# Side-chain substitutions in a minibinder for an archaeal Snf7 family protein

The target is a Snf7 family protein from a Nitrososphaeria archaeon.

Target sequence: MQFSKMWFFKKRKEKVEVVQPLSKKIDESIGKLEVIRARLENRVKMLEARNRELFEAIVKAQLERDRDRAVVYANELAELRKMLRKAIHSELSLEGVIHRLQTAKDLDELSNVLAPLKEVLLEVGRDVKGIAPELSENISGVIDTFDEVSIQLGTFYESSILEPSLSEEAEKILTEASTIAAERAKSKLSKIEV

Starting minibinder: GIYFKSPSDKLEFRLLLSQAKGDGNPAEILDYFVDIVEIVYKNNGGDNPDVKELHSLVFELAELIADPESDEDDIQDVIAEIIELVDRLAQ

Predicted starting complex, target first:
């Protein structure tokens, strides 16, 4: 009786894992990435608030003629602004990954994009590690899912996985994030009457 | 020439310029330049020839970065031109 219960649990667990469709794993990854992007957006807002606080602290130190404190705050603000720009670019890159996953129409197209998207997620994970290490860990979980799906797609399609130029395709996605940022900049500049 | 209506705006301009000269990819540098255009415009108006020149160069940079076929050397050349202009305006 006890052996039969352990066998049943083992078989049921394996059957559930085998039957789970690849599209469901990708949908779950999209959902996780959307949560990660939203949490990164909130972190950006917190950094923007601290940026304003540090700027006011510099102004106050200058009014009090405390040059040493003003220099310390200015250096902290410089580092904060570097972190903020990385966070903003990473958020845009995540939007690009999510959009690309959502627009993949079938398993063949999906198999062509997972490796380049993984390269983008690796870079985002590195860039946000100092700002939000928990988000970097969550990104690693999505990367593990991409690896699992890629293996299953390779087995499913036998030799149909292309050997893409991973660095070129990852650079294209990162360039698209920069293109979006540049288009937003053009919109802001167009509102200035010169 | 340009002027600033408040010490806070002059401080922000100097901090943004320092940030734009630091390490960063072109899109990050572009964002600092847009902030510089906005604060210079706020303080001087759109009829100022220096504001017009700065706006035109920063818009050109944005167009180059938005175009994936742009040459990196062209992007760096425009960045250098903007920094030279802003440095002159900062004096």
């Amino acid at each position: 009786m006890q052996f039969s219960k352990m066998w049943f649990f083992k078989k049921r667990k394996e059957k559930v894992e085998v039957v789970q469709p690849l599209s469901k794993k990708i949908d779950e990854s999209i959902g996780k990435l959307e949560v990660i992007r939203a949490r990164l957006e909130n972190r950006v807002k917190m950094l923007e608030a601290r940026n304003r606080e540090l700027f006011e602290a510099i102004v106050k130190a200058q009014l009090e003629r405390d040059r040493d404190r003003a220099v310390v705050y200015a250096n902290e603000l410089a580092e904060l602004r570097k972190m903020l720009r990385k966070a903003i670019h990473s958020e845009l890159s995540l939007e690009g990954v999510i959009h690309r996953l959502q627009t993949a129409k079938d398993l063949d197209e999906l198999s062509n994009v997972l490796a380049p998207l993984k390269e983008v997620l690796l870079e985002v994970g590195r860039d946000v590690k100092g700002i939000a290490p928990e988000l970097s860990e969550n990104i690693s979980g999505v990367i593990d899912t991409f690896d699992e799906v890629s293996i299953q797609l390779g087995t499913f399609y036998e030799s149909s996985i292309l050997e893409p130029s991973l660095s070129e395709e990852a650079e294209k996605i990162l360039t698209e994030a920069s293109t979006i940022a540049a288009e937003r900049a053009k919109s802001k500049l167009s509102k200035i009457e010169v | 020439g340009i002027y600033f209506k408040s010490p806070s705006d002059k401080l922000e301009f100097r901090l943004l310029l320092s940030q734009a000269k630091g390490d960063g990819n072109p899109a990050e540098i572009l964002d600092y330049f847009v902030d510089i255009v906005e604060i210079v415009y706020k303080n001087n108006g759109g009829d100022n020839p220096d504001v017009k020149e700065l706006h035109s160069l920063v818009f050109e940079l944005a167009e180059l970065i938005a175009d994936p076929e742009s040459d990196e050397d062209d992007i760096q050349d425009v960045i250098a031109e903007i920094i030279e202009l802003v440095d002159r305006l900062a004096q």

All structures and binding outcomes here come from computational prediction, not from measurement.

## A27V + E38Q + Y41H

Relative to the starting design, this mutant is predicted to bind better. All three substitutions lie in the binder's second helix. V27 keeps alanine's contact with target S178, while Q38 settles against target I192, which glutamate only grazed. H41 also meets I192, as tyrosine did, and adds a hydrogen bond to the backbone of target E193. Binder V37 now reaches I192 too.

A closer fit around this target loop may explain the gain, although no one substitution can be credited. The mutant becomes the working design.

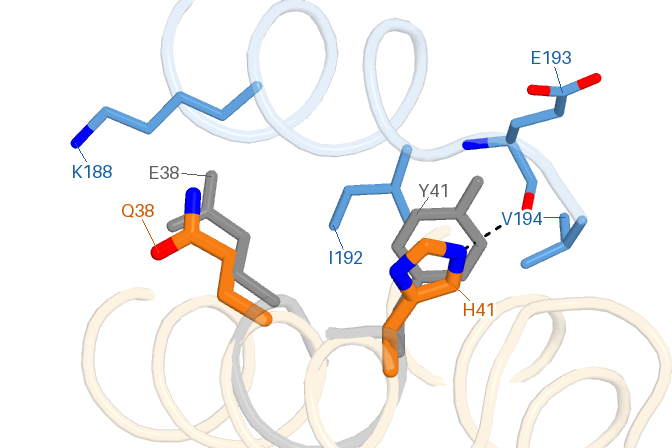
Y41H and E38Q beside target K188, I192, E193 and V194, with old side chains in gray, new ones in orange and target residues in blue. Only one of the repeated predictions is pictured each time, with dashes for its possible hydrogen bonds; the text follows the consensus of the predictions, so the two can differ.

## L15F

Carrying L15F, the binder is predicted to attach far less firmly. In the first helix, L15 rests against target F55. With phenylalanine there, the model finds no reliable bound arrangement, so new contacts cannot be described. The rigid ring may be too bulky for the space leucine fills.

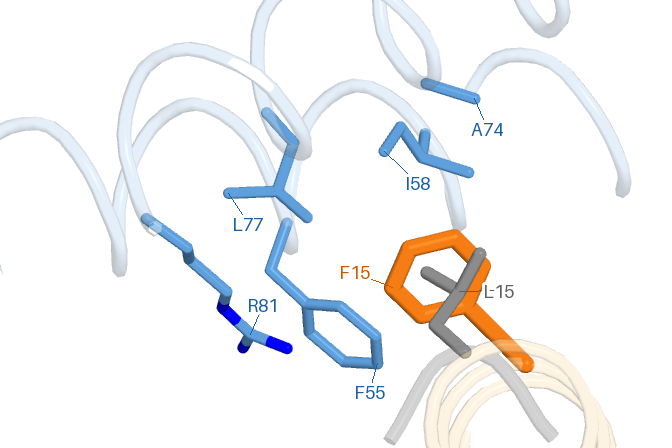
L15F with target F55, I58, A74, L77 and R81.

## A66I

The predicted effect of A66I on binding is favorable. Alanine at this third-helix position touches only target E183, whereas isoleucine spans A182, E183 and K186. Charged side chains have nonpolar stems, which a larger aliphatic group can plausibly cover. Elsewhere, binder V27 reaches target A181, and binder D35 and E63 form salt bridges with target K188 and K186, respectively. A66I joins the working design.

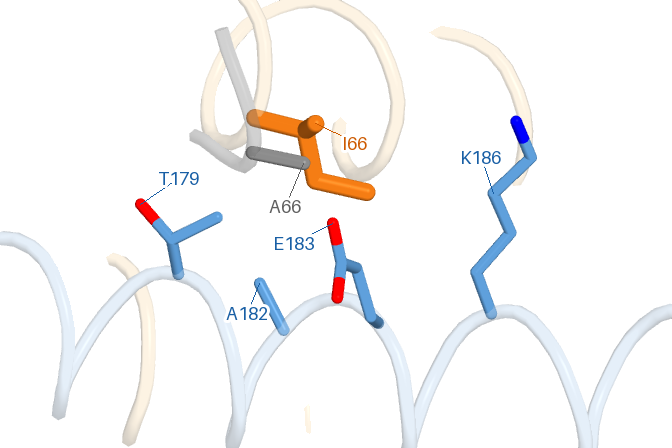
A66I with target T179, A182, E183 and K186.

## L11Y

Against the working design, L11Y is expected to be much weaker. L11, in the first helix, contacts target F55, I58 and Q62. Tyrosine retains only Q62, giving up both hydrophobic partners. Its long, polar-tipped ring seems poorly matched to this patch.

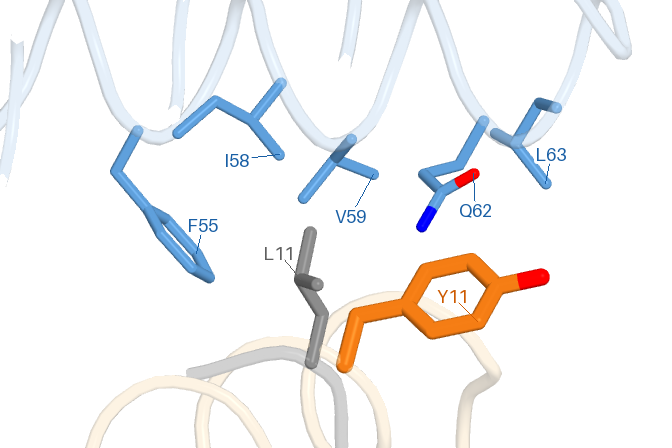
L11Y with target F55, I58, V59, Q62 and L63.

## L11F

Relative to the working design, L11F is predicted to bind worse. Phenylalanine keeps leucine's contacts with target I58 and Q62 but misses F55. Binder L15 also loses F55, while binder S8 gains target V59. The computed penalty is smaller than with tyrosine, suggesting that the hydroxyl adds to a problem the ring already creates. L11 stays.

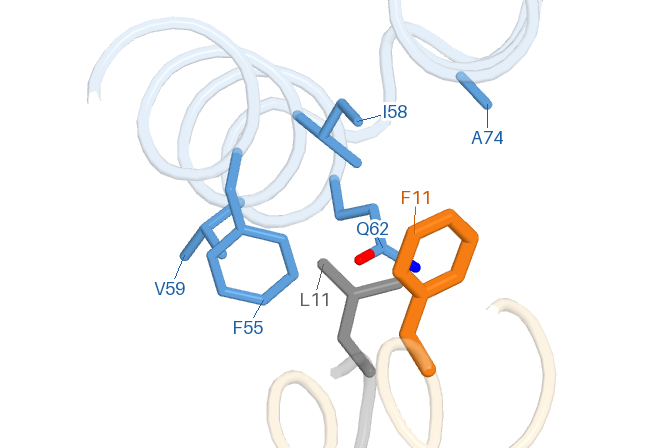
L11F with target F55, I58, V59, Q62 and A74.

## L16D + Y32D + H41L

With these three substitutions, the binder is expected to hold the target far more loosely. Beforehand, first-helix L16 only brushes target R81, second-helix Y32 brushes R81, K82 and R85, and H41 contacts I192 and the E193 backbone. The mutant yields no dependable complex.

Leucine cannot supply histidine's side-chain hydrogen bond, and replacing two large residues with aspartate might unsettle the binder's helices. Their separate contributions are unresolved.

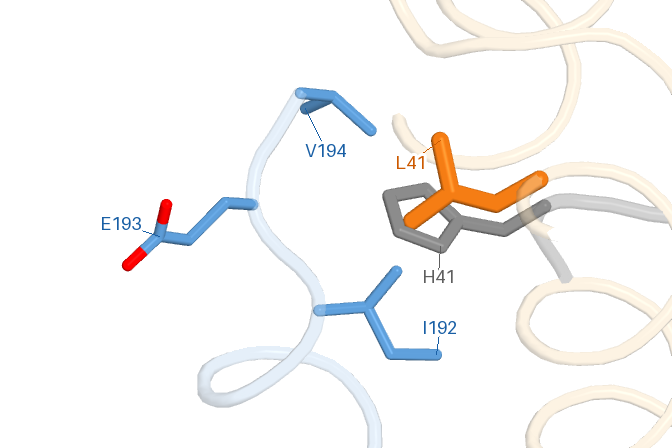
H41L near target I192, E193 and V194, with the mutant overlaid on the earlier design's pose.

## V34E

The computed effect of V34E is essentially neutral. In the second helix, glutamate contacts target A185, K188 and L189 just as valine does, presumably through its methylene groups. It forms no salt bridge with K188, and binder D35 loses its own. Binder F59 also parts from L189. The working design keeps valine.

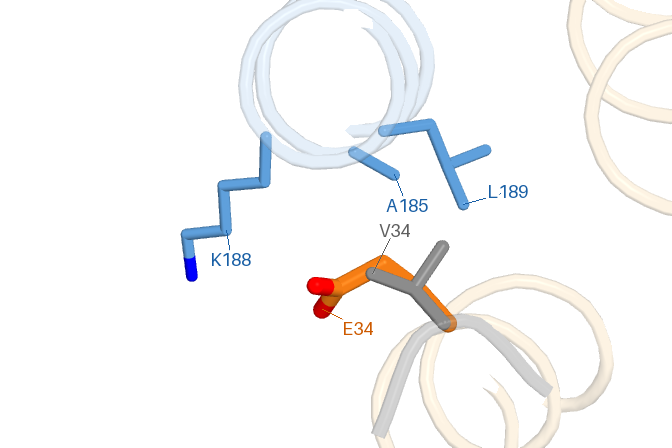
V34E with target A185, K188 and L189.

## H41F

H41F and the working design are predicted to be about equivalent. Phenylalanine preserves the contact with target I192, gives up the hydrogen bond to the E193 backbone and reaches V194. The bridge from binder D35 to target K188 disappears. Added nonpolar contact may offset the polar losses, so that either ring serves. H41 is retained.

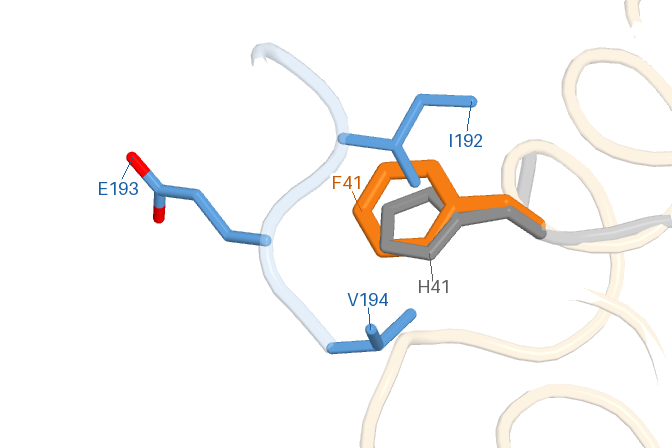
H41F with target I192, E193 and V194.

## D31Q

D31Q is expected to bind about as well as the working design. Second-helix D31 lies against target R85 and forms a salt bridge with it, whereas glutamine keeps the contact without the charge. Binder Q38 gains a hydrogen bond to target K188, and binder I65 loses target A182. This ion pair appears dispensable, perhaps because binder D35 also pairs with R85. The substitution is not adopted.

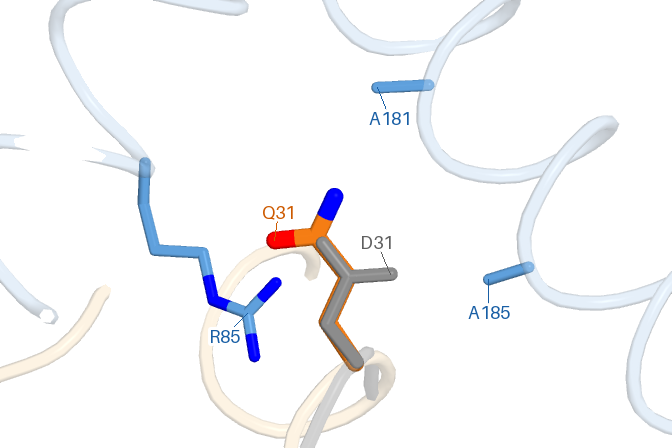
D31Q with target R85, A181 and A185.

## L16A

Carrying L16A, the binder is predicted to attach much less firmly. Leucine only skims target R81, and alanine makes no consistent target contact. Farther away, binder D35 loses its bridge to target K188, and binder H55 no longer nestles against L189.

So marginal a direct contact does not explain so large a loss. L16 may support the binder's own fold, which could also have mattered in the mutant containing L16D.

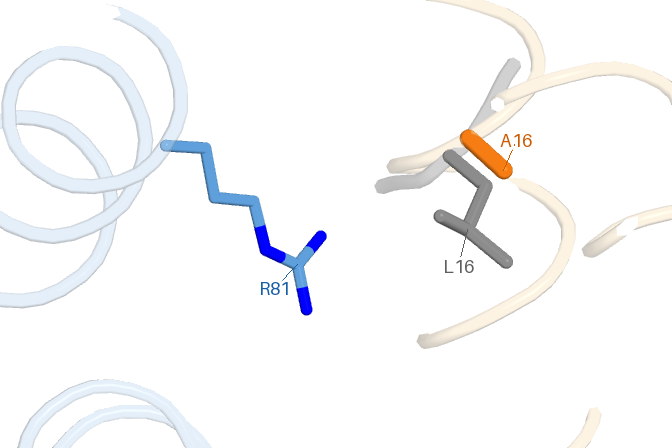
L16A near target R81.

## Q38E

Q38E has a roughly neutral effect on predicted binding. Restoring the original glutamate preserves the contact with target I192 and adds a salt bridge to K188. Exposed ion pairs often yield little, since both charges give up favorable interactions with water. The result suggests that E38Q was not the main source of the first mutant's gain. Q38 remains.

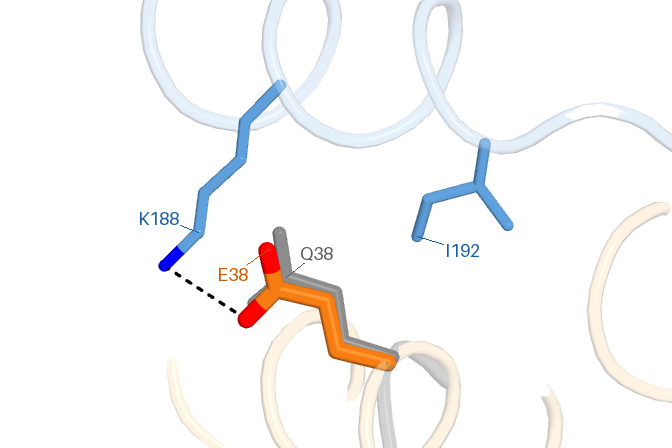
Q38E with target K188 and I192.

## Q19Y

Compared with the working design, Q19Y is expected to be about equal. First-helix Q19 touches target R81 and hydrogen-bonds to the A78 backbone. Tyrosine bonds to the A74 backbone instead and lies across L77, A78 and R81.

Target R81 also changes partners, gaining binder Y32 and a bridge to D35 while losing its bridge to E12. These exchanges may cancel, and Q19 is kept.

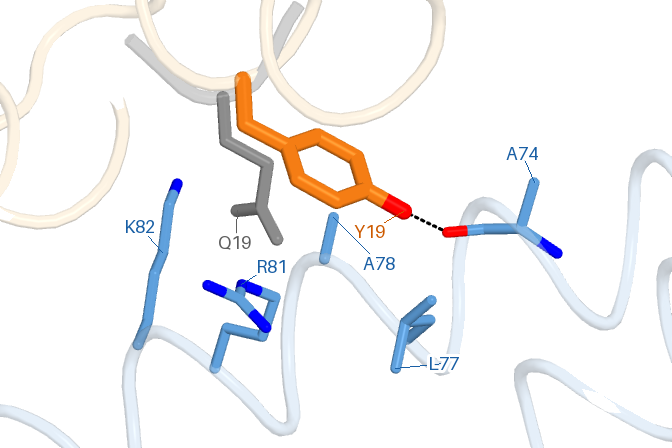
Q19Y with target A74, L77, A78, R81 and K82.

## V27Y + E63N + I66K

This mutant is predicted to bind worse than the working design. Y27 keeps target S178 but loses valine's contact with A181. In the third helix, N63 replaces glutamate's salt bridge to target K186 with a hydrogen bond. K66 retains only E183 of isoleucine's partners and brings a positive charge close to K186. Binder D35 also loses its bridge to K188.

Repulsion and poorer nonpolar coverage are both plausible causes, but this mutant cannot separate them. It is set aside.

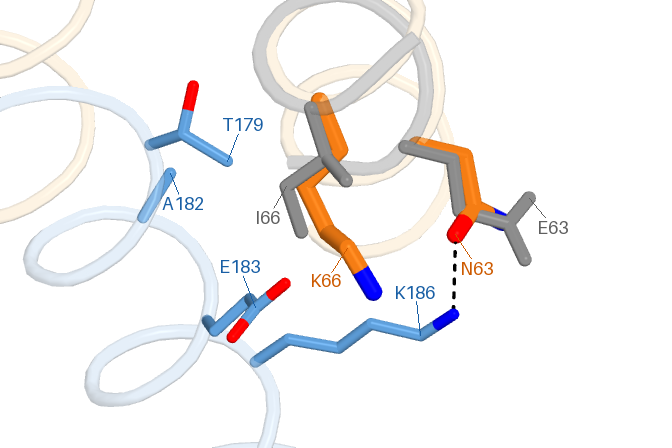
I66K and E63N with target T179, A182, E183 and K186.

## L15A

With L15A, predicted attachment is far looser. Alanine loses leucine's contact with target F55 and finds no stable replacement. Binder L11 also loses target I58, although S8 gains V59. Since shrinking and enlarging L15 are both heavily penalized, the site appears to require a closely matched size and shape.

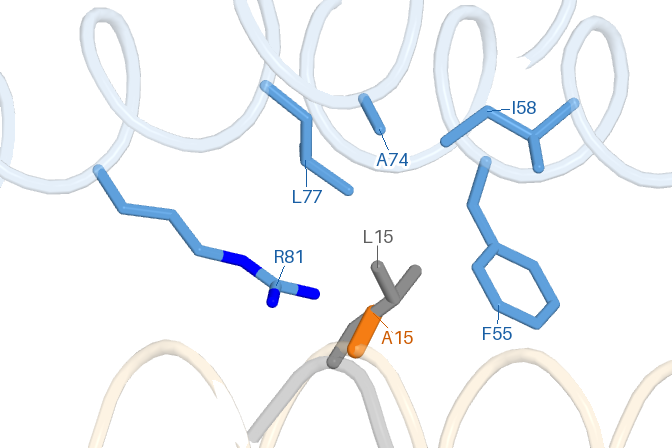
L15A with target F55, I58, A74, L77 and R81.

## E28F

The modelled effect of E28F on binding is favorable. Second-helix E28 lies against target R85 without forming a salt bridge. Phenylalanine contacts both R85 and K86, while binder Q19 loses contact with target R81. An aromatic face can cover the stems of basic side chains and attract their charges, which may be worth more than an unpaired carboxylate. E28F enters the working design.

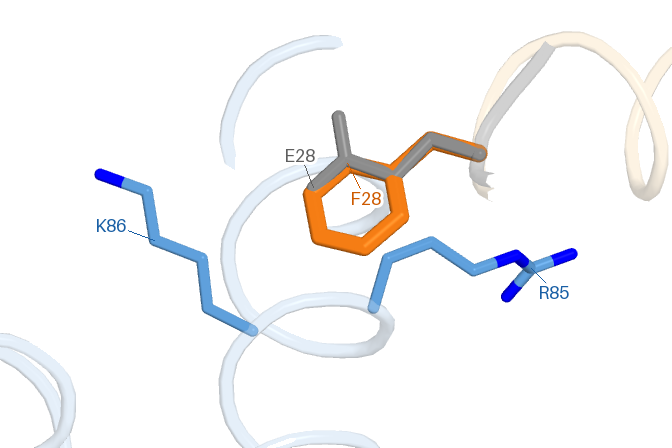
E28F with target R85 and K86.

## E12D

Set against the working design, E12D is predicted to be much weaker. Like glutamate, aspartate at this first-helix position touches target F55 and forms a salt bridge with R81. Its neighbors change, however: binder L11 loses target F55 and Q62, and binder L15 trades F55 for A74.

The shorter side chain may maintain its bridge only by shifting the helix, and aspartate is also a poorer helix former. E12 stays.

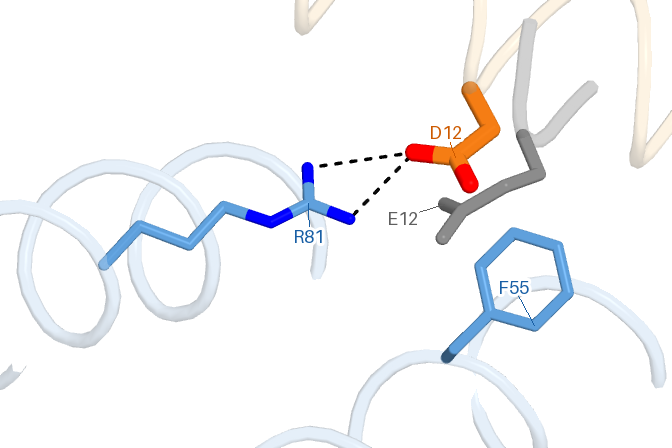
E12D with target F55 and R81.

## The final design

The best design carries A27V + E28F + E38Q + Y41H + A66I. It is predicted to bind far better than the starting design, and its interface is modelled with confidence.

Final sequence: GIYFKSPSDKLEFRLLLSQAKGDGNPVFILDYFVDIVQIVHKNNGGDNPDVKELHSLVFELAELIIDPESDEDDIQDVIAEIIELVDRLAQ

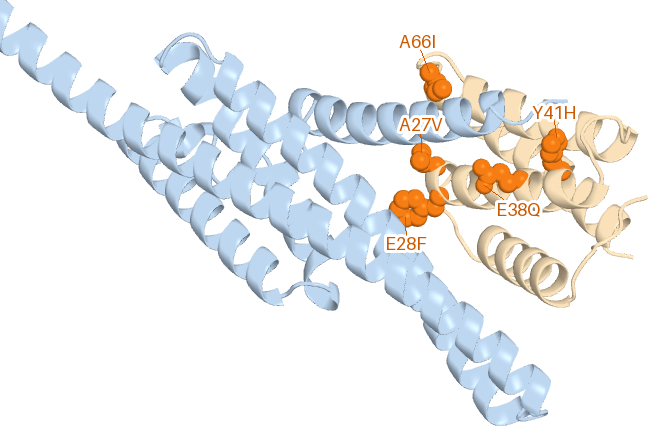
The final complex, with the target in pale blue, the binder in pale orange and side chains that differ from the start as orange spheres.

## What the target wants from a binder

Around target F55, I58 and R81, the predictions favor an exact fit: leucine at binder positions 11 and 15, and the full reach of glutamate at 12. They also favor leucine at 16, possibly for structural support.

The predicted gains come from the second and third helices. They favor an aromatic ring at 28 against target R85 and K86, and a branched aliphatic side chain at 66 across A182, E183 and K186. Histidine or phenylalanine suits position 41 beside target I192, while V27 is supported only as part of a combination. Binder L30, V37, H55, V58 and F59 cover target A182, A185 and L189, but their individual importance is untested.

Positions 19, 31, 34 and 38 tolerate the alternatives tried, and a salt bridge gained or lost there makes little predicted difference. The substitutions to avoid are rings at 11, phenylalanine at 15, shortened side chains at 12, 15 or 16 and, more tentatively, a positive charge beside target K186.